Ranking substitutions in a minibinder against LolB

This site on the outer-membrane lipoprotein LolB from Erwinia tasmaniensis posed a mixed chemical problem. Its strands presented small nonpolar and aromatic residues among lysines, arginines and an aspartate, while a nearby loop offered proline, leucine and glycine. A binder had to cover greasy surface while accommodating the charges and backbone groups around it.

The target sequence: CGLHTQPQNPGQSPTSLQWHQHQQAVEKITHYQTRGAFAWLSERQKVYARFNWQQSAPDRYRLLLTNPLGSTELQLDQQGQVAQIVDNKGKRYVSNDAAQMISQLTGMTIPLSNLRQWMMGLPGEATDYQLDDQYRLREVNFSEEGKRWHVTYLDYHTEQNPQLPANIELQQGDQRIKLKMDSWTIK

The starting binder, 64 residues long: LEGLTKEEWLAVMKRRIDHFEDYMMQFFDLPDGNFEKVPDDEDGKGLYRLLMSMRKQYQEKANQ

Predicted structure:
């Protein structure tokens, strides 16, 4: 067999102590806020928004999406097992399945519980992932219900410990979701 | 925007333009506000054209 060597940056091992310690540190964060820019891009549509995500417990969080002109597009509130969405016309929708409600209202099918993990630099349910040289996620691959998600970590905020993502991109089929987190406030 | 005075219309449009500029600066990583540097793809140029259109509408209304 032929040998074809190219420069490689394999990243750190998922079995490393430092990665385990990073995961544990991030997993202890239960109260946080992050905000930034969001884009959902496909051949059929381009949706641009700002987001503000506030969590006070694993089952208590709020997502506010505003369009680039400053108007509210959608507010999601999760409290316990109940999720509520208020849309841009002020209509309220209530369900015990936030991801399904988002999909029905927007057409965007997102593995919400995994997205919440991926935003914080945790793999969620994914077992196929790679680290960068600093023991943080570099990419994640996850398959569910015939859909394959690929997450790329483009940048991190380094001004705090643990370090949290600043710029990530998710791909599934012909769609891309871009999240740029301006800041994190953690407790 | 219906039923607004000229001054009210200009104030609302200015706020919209300010929000849109902030979004573009953040999304494209252009803190200096040089929006000509947005990526040369359909999304970057599309947003740039929209900003220019909003700026033009604002200026035309201000000059009435």
């Amino acid at each position: 067999c032929g040998l074809h060597t190219q420069p490689q940056n394999p990243g750190q091992s998922p079995t490393s102590l430092q990665w385990h310690q990073h995961q544990q540190a991030v997993e202890k964060i239960t109260h946080y806020q992050t905000r930034g820019a969001f884009a959902w891009l496909s051949e059929r549509q381009k949706v641009y928004a700002r987001f503000n995500w506030q969590q006070s417990a694993p089952d208590r969080y709020r997502l506010l999406l505003t369009n680039p002109l400053g108007s509210t597009e959608l507010q999601l509130d999760q409290q316990g097992q109940v999720a509520q969405i208020v849309d841009n016309k002020g209509k309220r929708y209530v369900s015990n399945d936030a991801a399904q409600m988002i999909s029905q209202l927007t057409g965007m099918t997102i593995p919400l519980s995994n997205l919440r993990q991926w935003m914080m630099g945790l793999p969620g349910e994914a077992t196929d992932y790679q680290l960068d040289d600093q023991y943080r996620l570099r990419e994640v691959n996850f398959s569910e219900e015939g859909k394959r998600w690929h997450v790329t970590y483009l940048d991190y905020h380094t001004e705090q410990n643990p370090q949290l993502p600043a710029n990530i991109e998710l791909q599934q089929g012909d769609q891309r979701i871009k999240l740029k987190m301006d800041s994190w406030t953690i407790k | 925007l219906e039923g607004l005075t000229k001054e009210e219309w200009l104030a609302v449009m200015k706020r919209r333009i300010d929000h849109f500029e902030d979004y573009m600066m953040q999304f494209f990583d252009l803190p200096d506000g040089n929006f000509e540097k947005v990526p040369d793809d359909e999304d970057g140029k599309g947003l740039y054209r929209l900003l220019m259109s909003m700026r033009k509408q604002y200026q035309e209304k201000a000059n009435q």

All structures and binding effects here were computed, not measured, and may be mistaken.

In the starting model, the binder's first helix placed Arg16, His19 and Phe20 against the target's Pro68–Gly70 loop, and Asp22, Tyr23, Gln26 and Phe27 against its strands. The binder's loop supplied Asp43, and its second helix Leu47 and Met54. Every substitution was in the binder, and each mutant was built from and compared with the baseline, meaning the best design so far.

The computed guess for Phe27→Asp, Leu47→Val and Met54→Tyr was that together they weakened binding. Phe27 had rested on the target's Ala37, Ala39 and Lys178, Leu47 on its Tyr48, and Met54 on its Leu69. The mutant had no reliable bound structure, so new contacts could not be read. Putting a charge on the alanines was plausibly costly, but no single substitution could be blamed. The start remained the baseline.

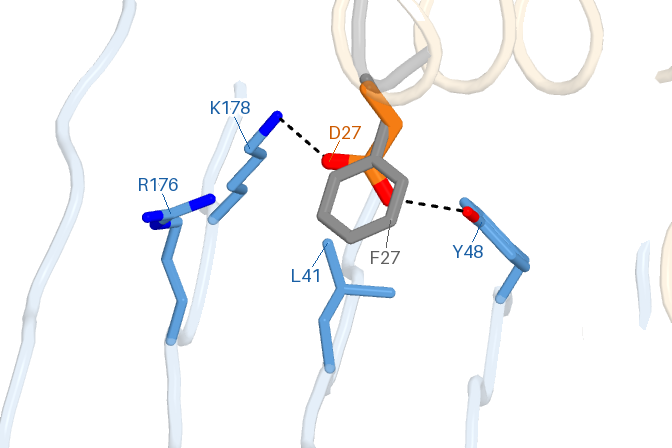
Phe27→Asp near target Leu41, Tyr48, Arg176 and Lys178, with the old binder overlaid on the new pose, the old side chain gray, the new one orange and target residues blue. The close-ups each come from a single predicted structure, whose polar contacts are dashed; the text follows the consensus of the predictions, so the two can differ.

In the His19→Asn, Phe27→Met and Glu42→Asp mutant, the predicted interaction was greatly strengthened. Asn19 kept histidine's packing and added a hydrogen bond to the backbone of target Leu69. Flexible Met27 lay across target Ala37, Phe38, Ala39 and Lys180. In the binder's loop, where Glu42 had made no lasting contact, Asp42 reached target Leu41 and Tyr48 and formed salt bridges with Arg176 and Lys178. Any of the three could have contributed, and all were carried forward.

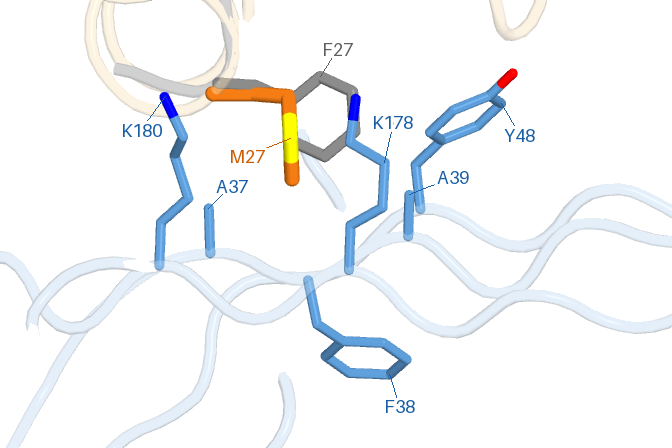
Phe27→Met beside target Ala37, Phe38, Ala39, Lys178 and Lys180.

For Met54→Leu, the predicted call was enhanced binding. Methionine had packed against target Leu69, whereas leucine only grazed it, and binder Met27 lost its packing on target Lys180. These contacts did not explain the gain. Leu54 joined the baseline.

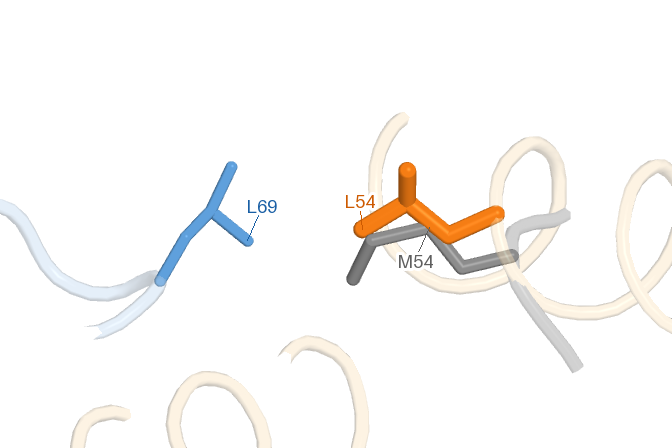
Met54→Leu beside target Leu69.

Against the baseline, Asn19→Ile with Tyr23→Thr was predicted to lose heavily on binding. Asn19 had hydrogen-bonded to the target's loop, while Tyr23 had covered target Ala37, Tyr48, Ala49, Arg50 and Pro68 and bonded to the Phe38 backbone. No trustworthy pose emerged. Isoleucine's side chain cannot hydrogen-bond and threonine cannot span a ring's footprint, so both may have hurt. Neither was kept.

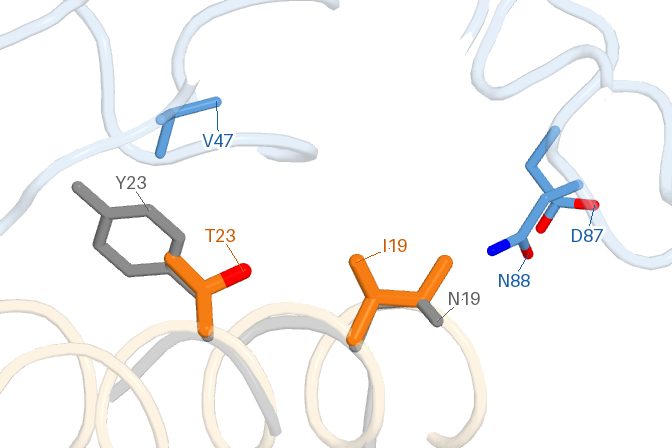
Tyr23→Thr and Asn19→Ile, with the old binder overlaid on the new pose, near target Val47, Asp87 and Asn88.

Bearing Asp22→Asn, the binder was expected to bind with about the same strength. The backbone hydrogen bond between Asp22 and target Arg50 gave way to a glancing contact, while binder Asp43 gained salt bridges to target Arg176 and Lys178. Gains and losses may have cancelled, and Asp22 stayed.

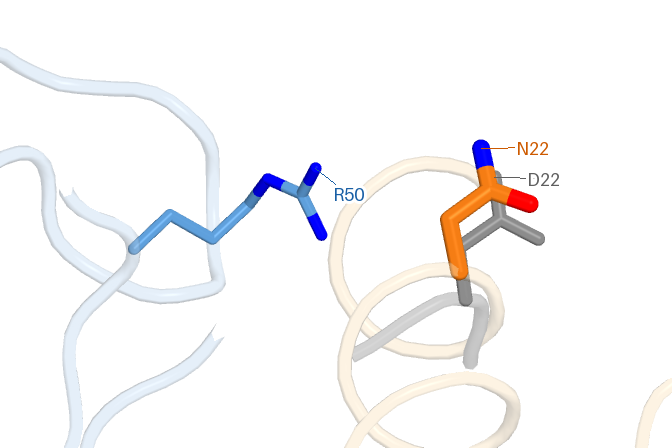
Asp22→Asn beside target Arg50.

Had Arg16→Lys, Gln26→Ser and Asp43→Glu gone ahead, they would have roughly matched the baseline in predicted binding. Lys16 leaned on target Leu69 as arginine had. Ser26 gave up target Ala37 and Arg50 but hydrogen-bonded to Asp182. Glu43 traded a hydrogen bond with target Tyr48 for packing and a salt bridge to Lys178. It looked like an even exchange, and none was adopted.

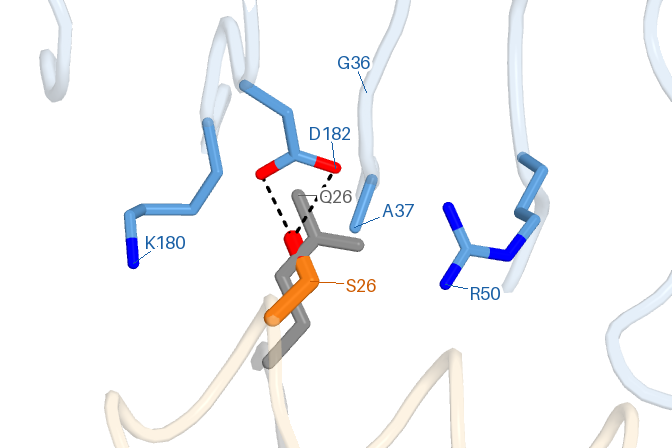
Gln26→Ser among target Ala37, Arg50, Lys180 and Asp182.

The prediction for Asn19→His, Asp22→Glu and Gln26→His was that they sharply weakened binding. His19 touched the target's loop without bonding to the Leu69 backbone. Glu22 and His26 both lost hydrogen bonds with target Arg50, although His26 packed on Ala37, Lys180 and Asp182. Added packing apparently could not replace those polar contacts, and the baseline stood.

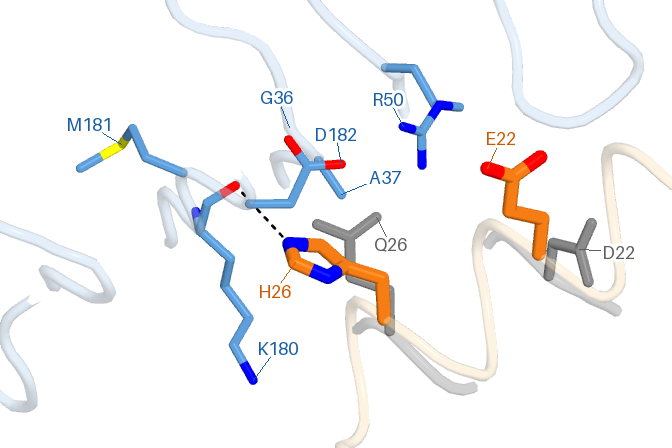
Gln26→His and Asp22→Glu near target Ala37, Arg50, Lys180 and Asp182.

In the mutant carrying Asp43→Glu alone, the modelled interaction was weakened. Aspartate had touched target Lys46 and hydrogen-bonded to Tyr48. The longer glutamate instead packed on target Leu41 and Tyr48 and paired with Lys178. The new salt bridge seemingly did not repay what was lost in this setting, so Asp43 was retained.

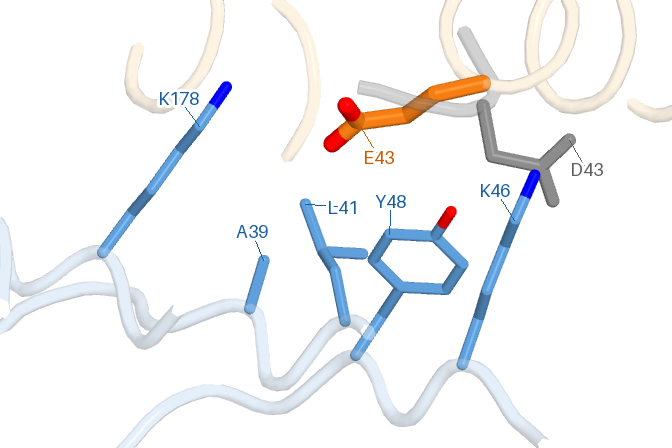
Asp43→Glu among target Leu41, Lys46, Tyr48 and Lys178.

Next came Phe20→Leu with Pro39→Lys, and the predicted call was much stronger binding. Leu20 kept the backbone-to-backbone hydrogen bond with target Pro68 and the packing on Leu69, but no longer packed on Pro68. Binder position 39 made no steady target contact either way. Nearby Asp43, however, gained a backbone hydrogen bond to target Tyr48 and salt bridges to Arg176 and Lys178. Removing proline may have let the binder's loop settle, though neither substitution was tested alone. Both entered the baseline.

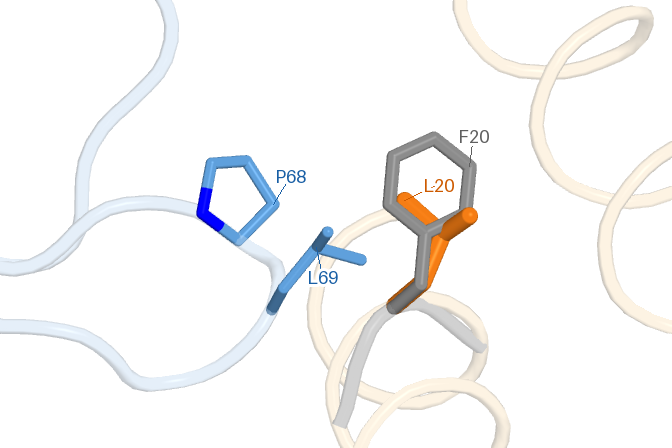
Phe20→Leu beside target Pro68 and Leu69.

Against this new baseline, Asn19→Thr, Asp22→Glu and Phe28→Val lost by a wide margin on computed binding. Thr19 touched target Leu69 but missed its backbone, Glu22 hardly reached target Arg50, and Val28 dropped the first helix's faint phenylalanine contact with target Tyr48. Binder Asp29 also lost its salt bridge to target Lys180. The missing polar contacts offered a plausible explanation, and the mutant was set aside.

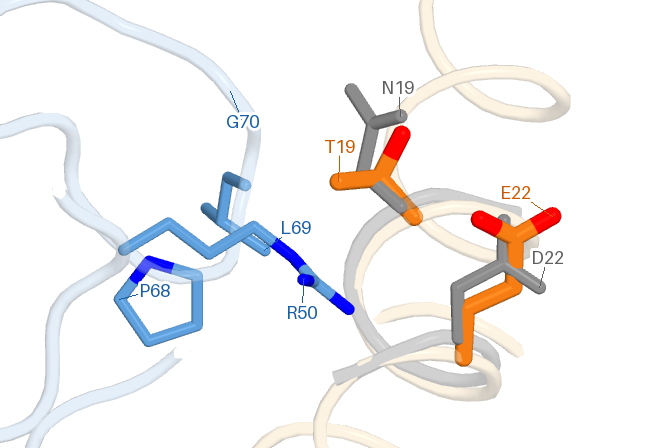
Asn19→Thr and Asp22→Glu near target Arg50, Pro68, Leu69 and Gly70.

Bearing Tyr23→Val and Met27→Trp, the binder was predicted to bind less strongly. Of tyrosine's partners, Val23 retained only target Arg50 and Pro68. Trp27 spread farther than methionine, reaching target Tyr48, but lost the backbone hydrogen bond to Lys180. Extra bulk a helical turn away apparently did not replace the missing ring, and neither substitution was kept.

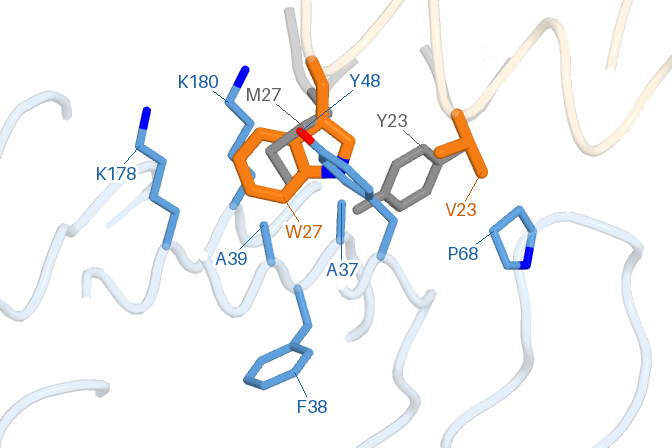
Met27→Trp and Tyr23→Val near target Ala37, Phe38, Ala39, Tyr48 and Pro68.

Adopting Gln26→Ser and Asp43→Glu would have left predicted binding about level. Ser26 kept hydrogen bonds to target Lys180 and Asp182 but released Arg50, which formed a salt bridge with binder Asp22. Glu43 reproduced aspartate's contacts, including the pairing with target Arg176 and Lys178, which may explain its tolerance here. The baseline was unchanged.

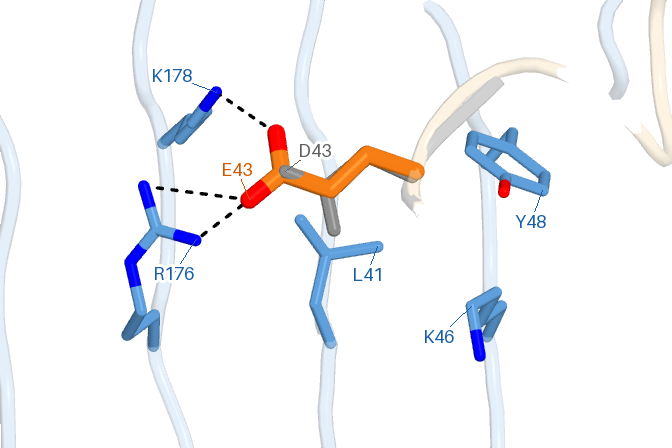
Asp43→Glu among target Leu41, Tyr48, Arg176 and Lys178.

The computed guess for Asn19→Met was weaker binding. Methionine packed on target Leu69 and Gly70 but lacked asparagine's hydrogen bond to the Leu69 backbone, and binder Asp22 lost its bond with target Arg50. As a lone substitution, this gave the clearest suggestion that the short amide mattered more than extra greasy contact. Asn19 stayed.

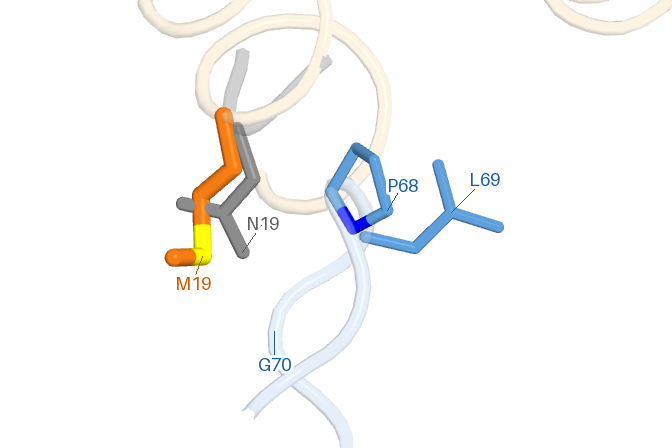
Asn19→Met beside target Pro68, Leu69 and Gly70.

In the Tyr23→Phe and Asp43→Glu mutant, the predicted interaction was essentially preserved. Phe23 kept all of tyrosine's packing without the hydrogen bond to the backbone of target Phe38, suggesting that the ring mattered more than its hydroxyl. Glu43 paired with target Lys178 but no longer with Arg176. Neither was carried forward.

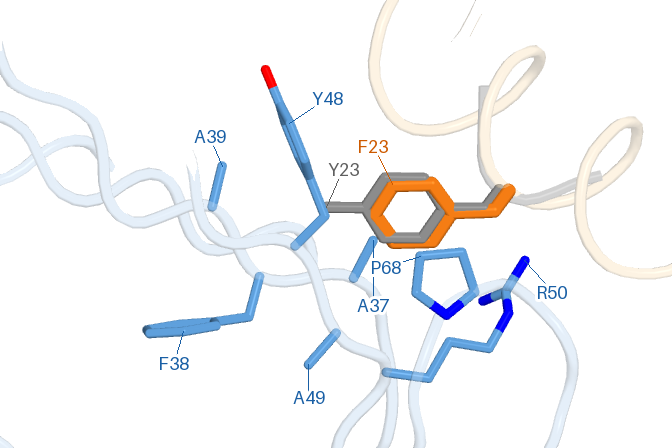
Tyr23→Phe among target Ala37, Phe38, Tyr48, Ala49, Arg50 and Pro68.

For Thr5→Ser, Asp22→Asn and Glu60→Asp, the predicted call was little change in binding. Binder positions 5, in a loop, and 60, in the second helix, had no steady target contact before or after. Asn22 again merely brushed target Arg50, suggesting that aspartate's hydrogen bond was dispensable. The baseline held.

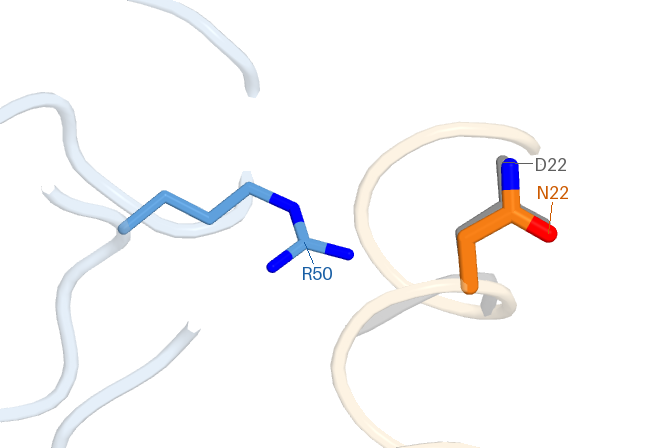
Asp22→Asn next to target Arg50.

Against the baseline, Met27→Glu was expected to lose on binding. Glutamate formed a salt bridge with target Lys178 and still touched Ala37, but gave up methionine's packing on Phe38 and Ala39. Stripping water from a carboxylate while leaving nonpolar surface uncovered probably cost more than the ion pair returned. Met27 remained.

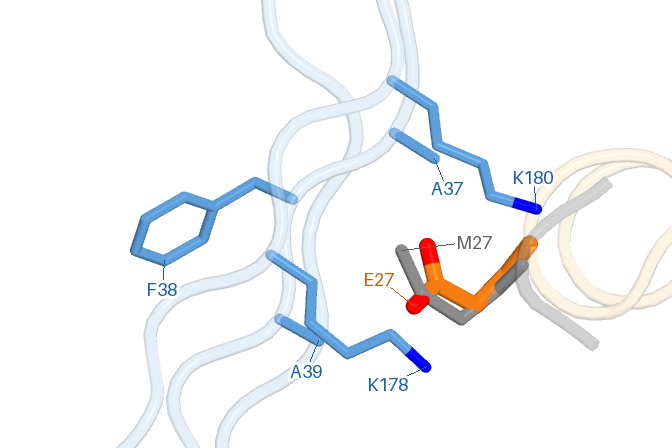
Met27→Glu beside target Ala37, Phe38, Ala39, Lys178 and Lys180.

With Tyr23→Phe, Gln26→Ser and Asp43→Glu in place, the baseline would have been about matched in modelled binding. Phe23 preserved the ring's packing, Ser26 the bonds to target Lys180 and Asp182, and Glu43 the salt bridges to target Arg176 and Lys178. Hydrogen bonds to target Phe38 and Arg50 disappeared, perhaps offset by a new salt bridge from binder Asp22 to Arg50. These substitutions were not adopted.

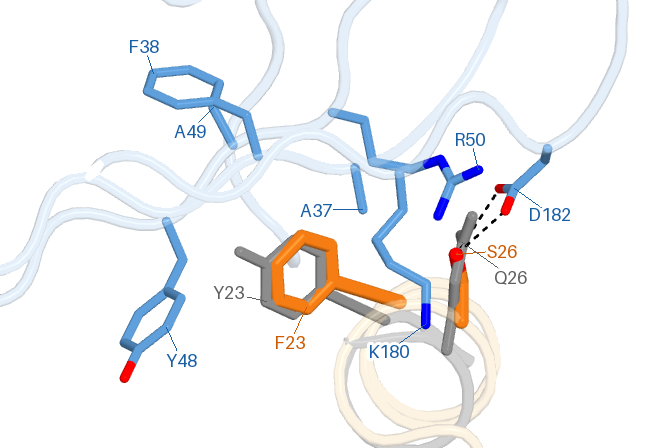
Tyr23→Phe and Gln26→Ser near target Ala37, Phe38, Tyr48, Arg50, Lys180 and Asp182.

The best design overall carried His19→Asn, Phe20→Leu, Phe27→Met, Pro39→Lys, Glu42→Asp and Met54→Leu. Its predicted binding was far better than the start's, and its interface was modelled with confidence.

Its sequence: LEGLTKEEWLAVMKRRIDNLEDYMMQMFDLPDGNFEKVKDDDDGKGLYRLLMSLRKQYQEKANQ

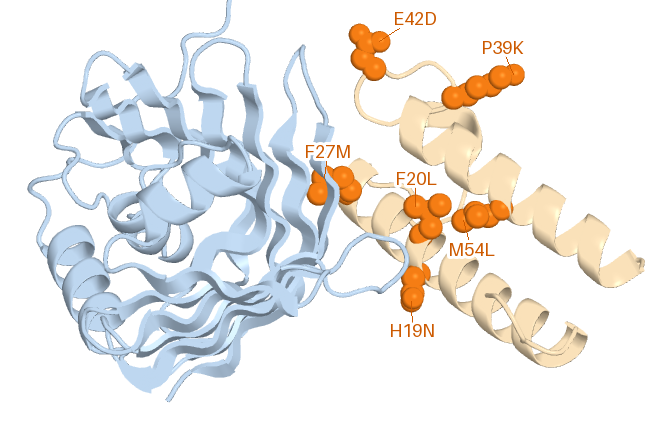
The whole final complex, with the target pale blue, the binder pale orange and side chains that differ from the start as orange spheres.

At the target's Pro68–Gly70 loop, the predictions favored asparagine at binder position 19, hydrogen-bonded to the Leu69 backbone and flanked by packing from positions 16 and 20. Every mutant that replaced this asparagine fared worse. Across the strands they favored an aromatic ring at binder position 23, either tyrosine or phenylalanine, and a flexible nonpolar methionine at 27, with Leu47 resting on target Tyr48.

Around that core, the predictions favored glutamine or serine at binder position 26 to meet target Asp182, and an acid at 43 facing target Arg176 and Lys178, with aspartate the safer choice. Binder position 22 accepted aspartate or asparagine. Leucine was preferred to methionine at 54, while Leu20, Lys39 and Asp42 were supported only in combinations. The predictions argued against an acid at 27 and, on the evidence of combined mutants, against small branched residues at 23. A new salt bridge was no guarantee of better predicted binding when it displaced packing or a hydrogen bond.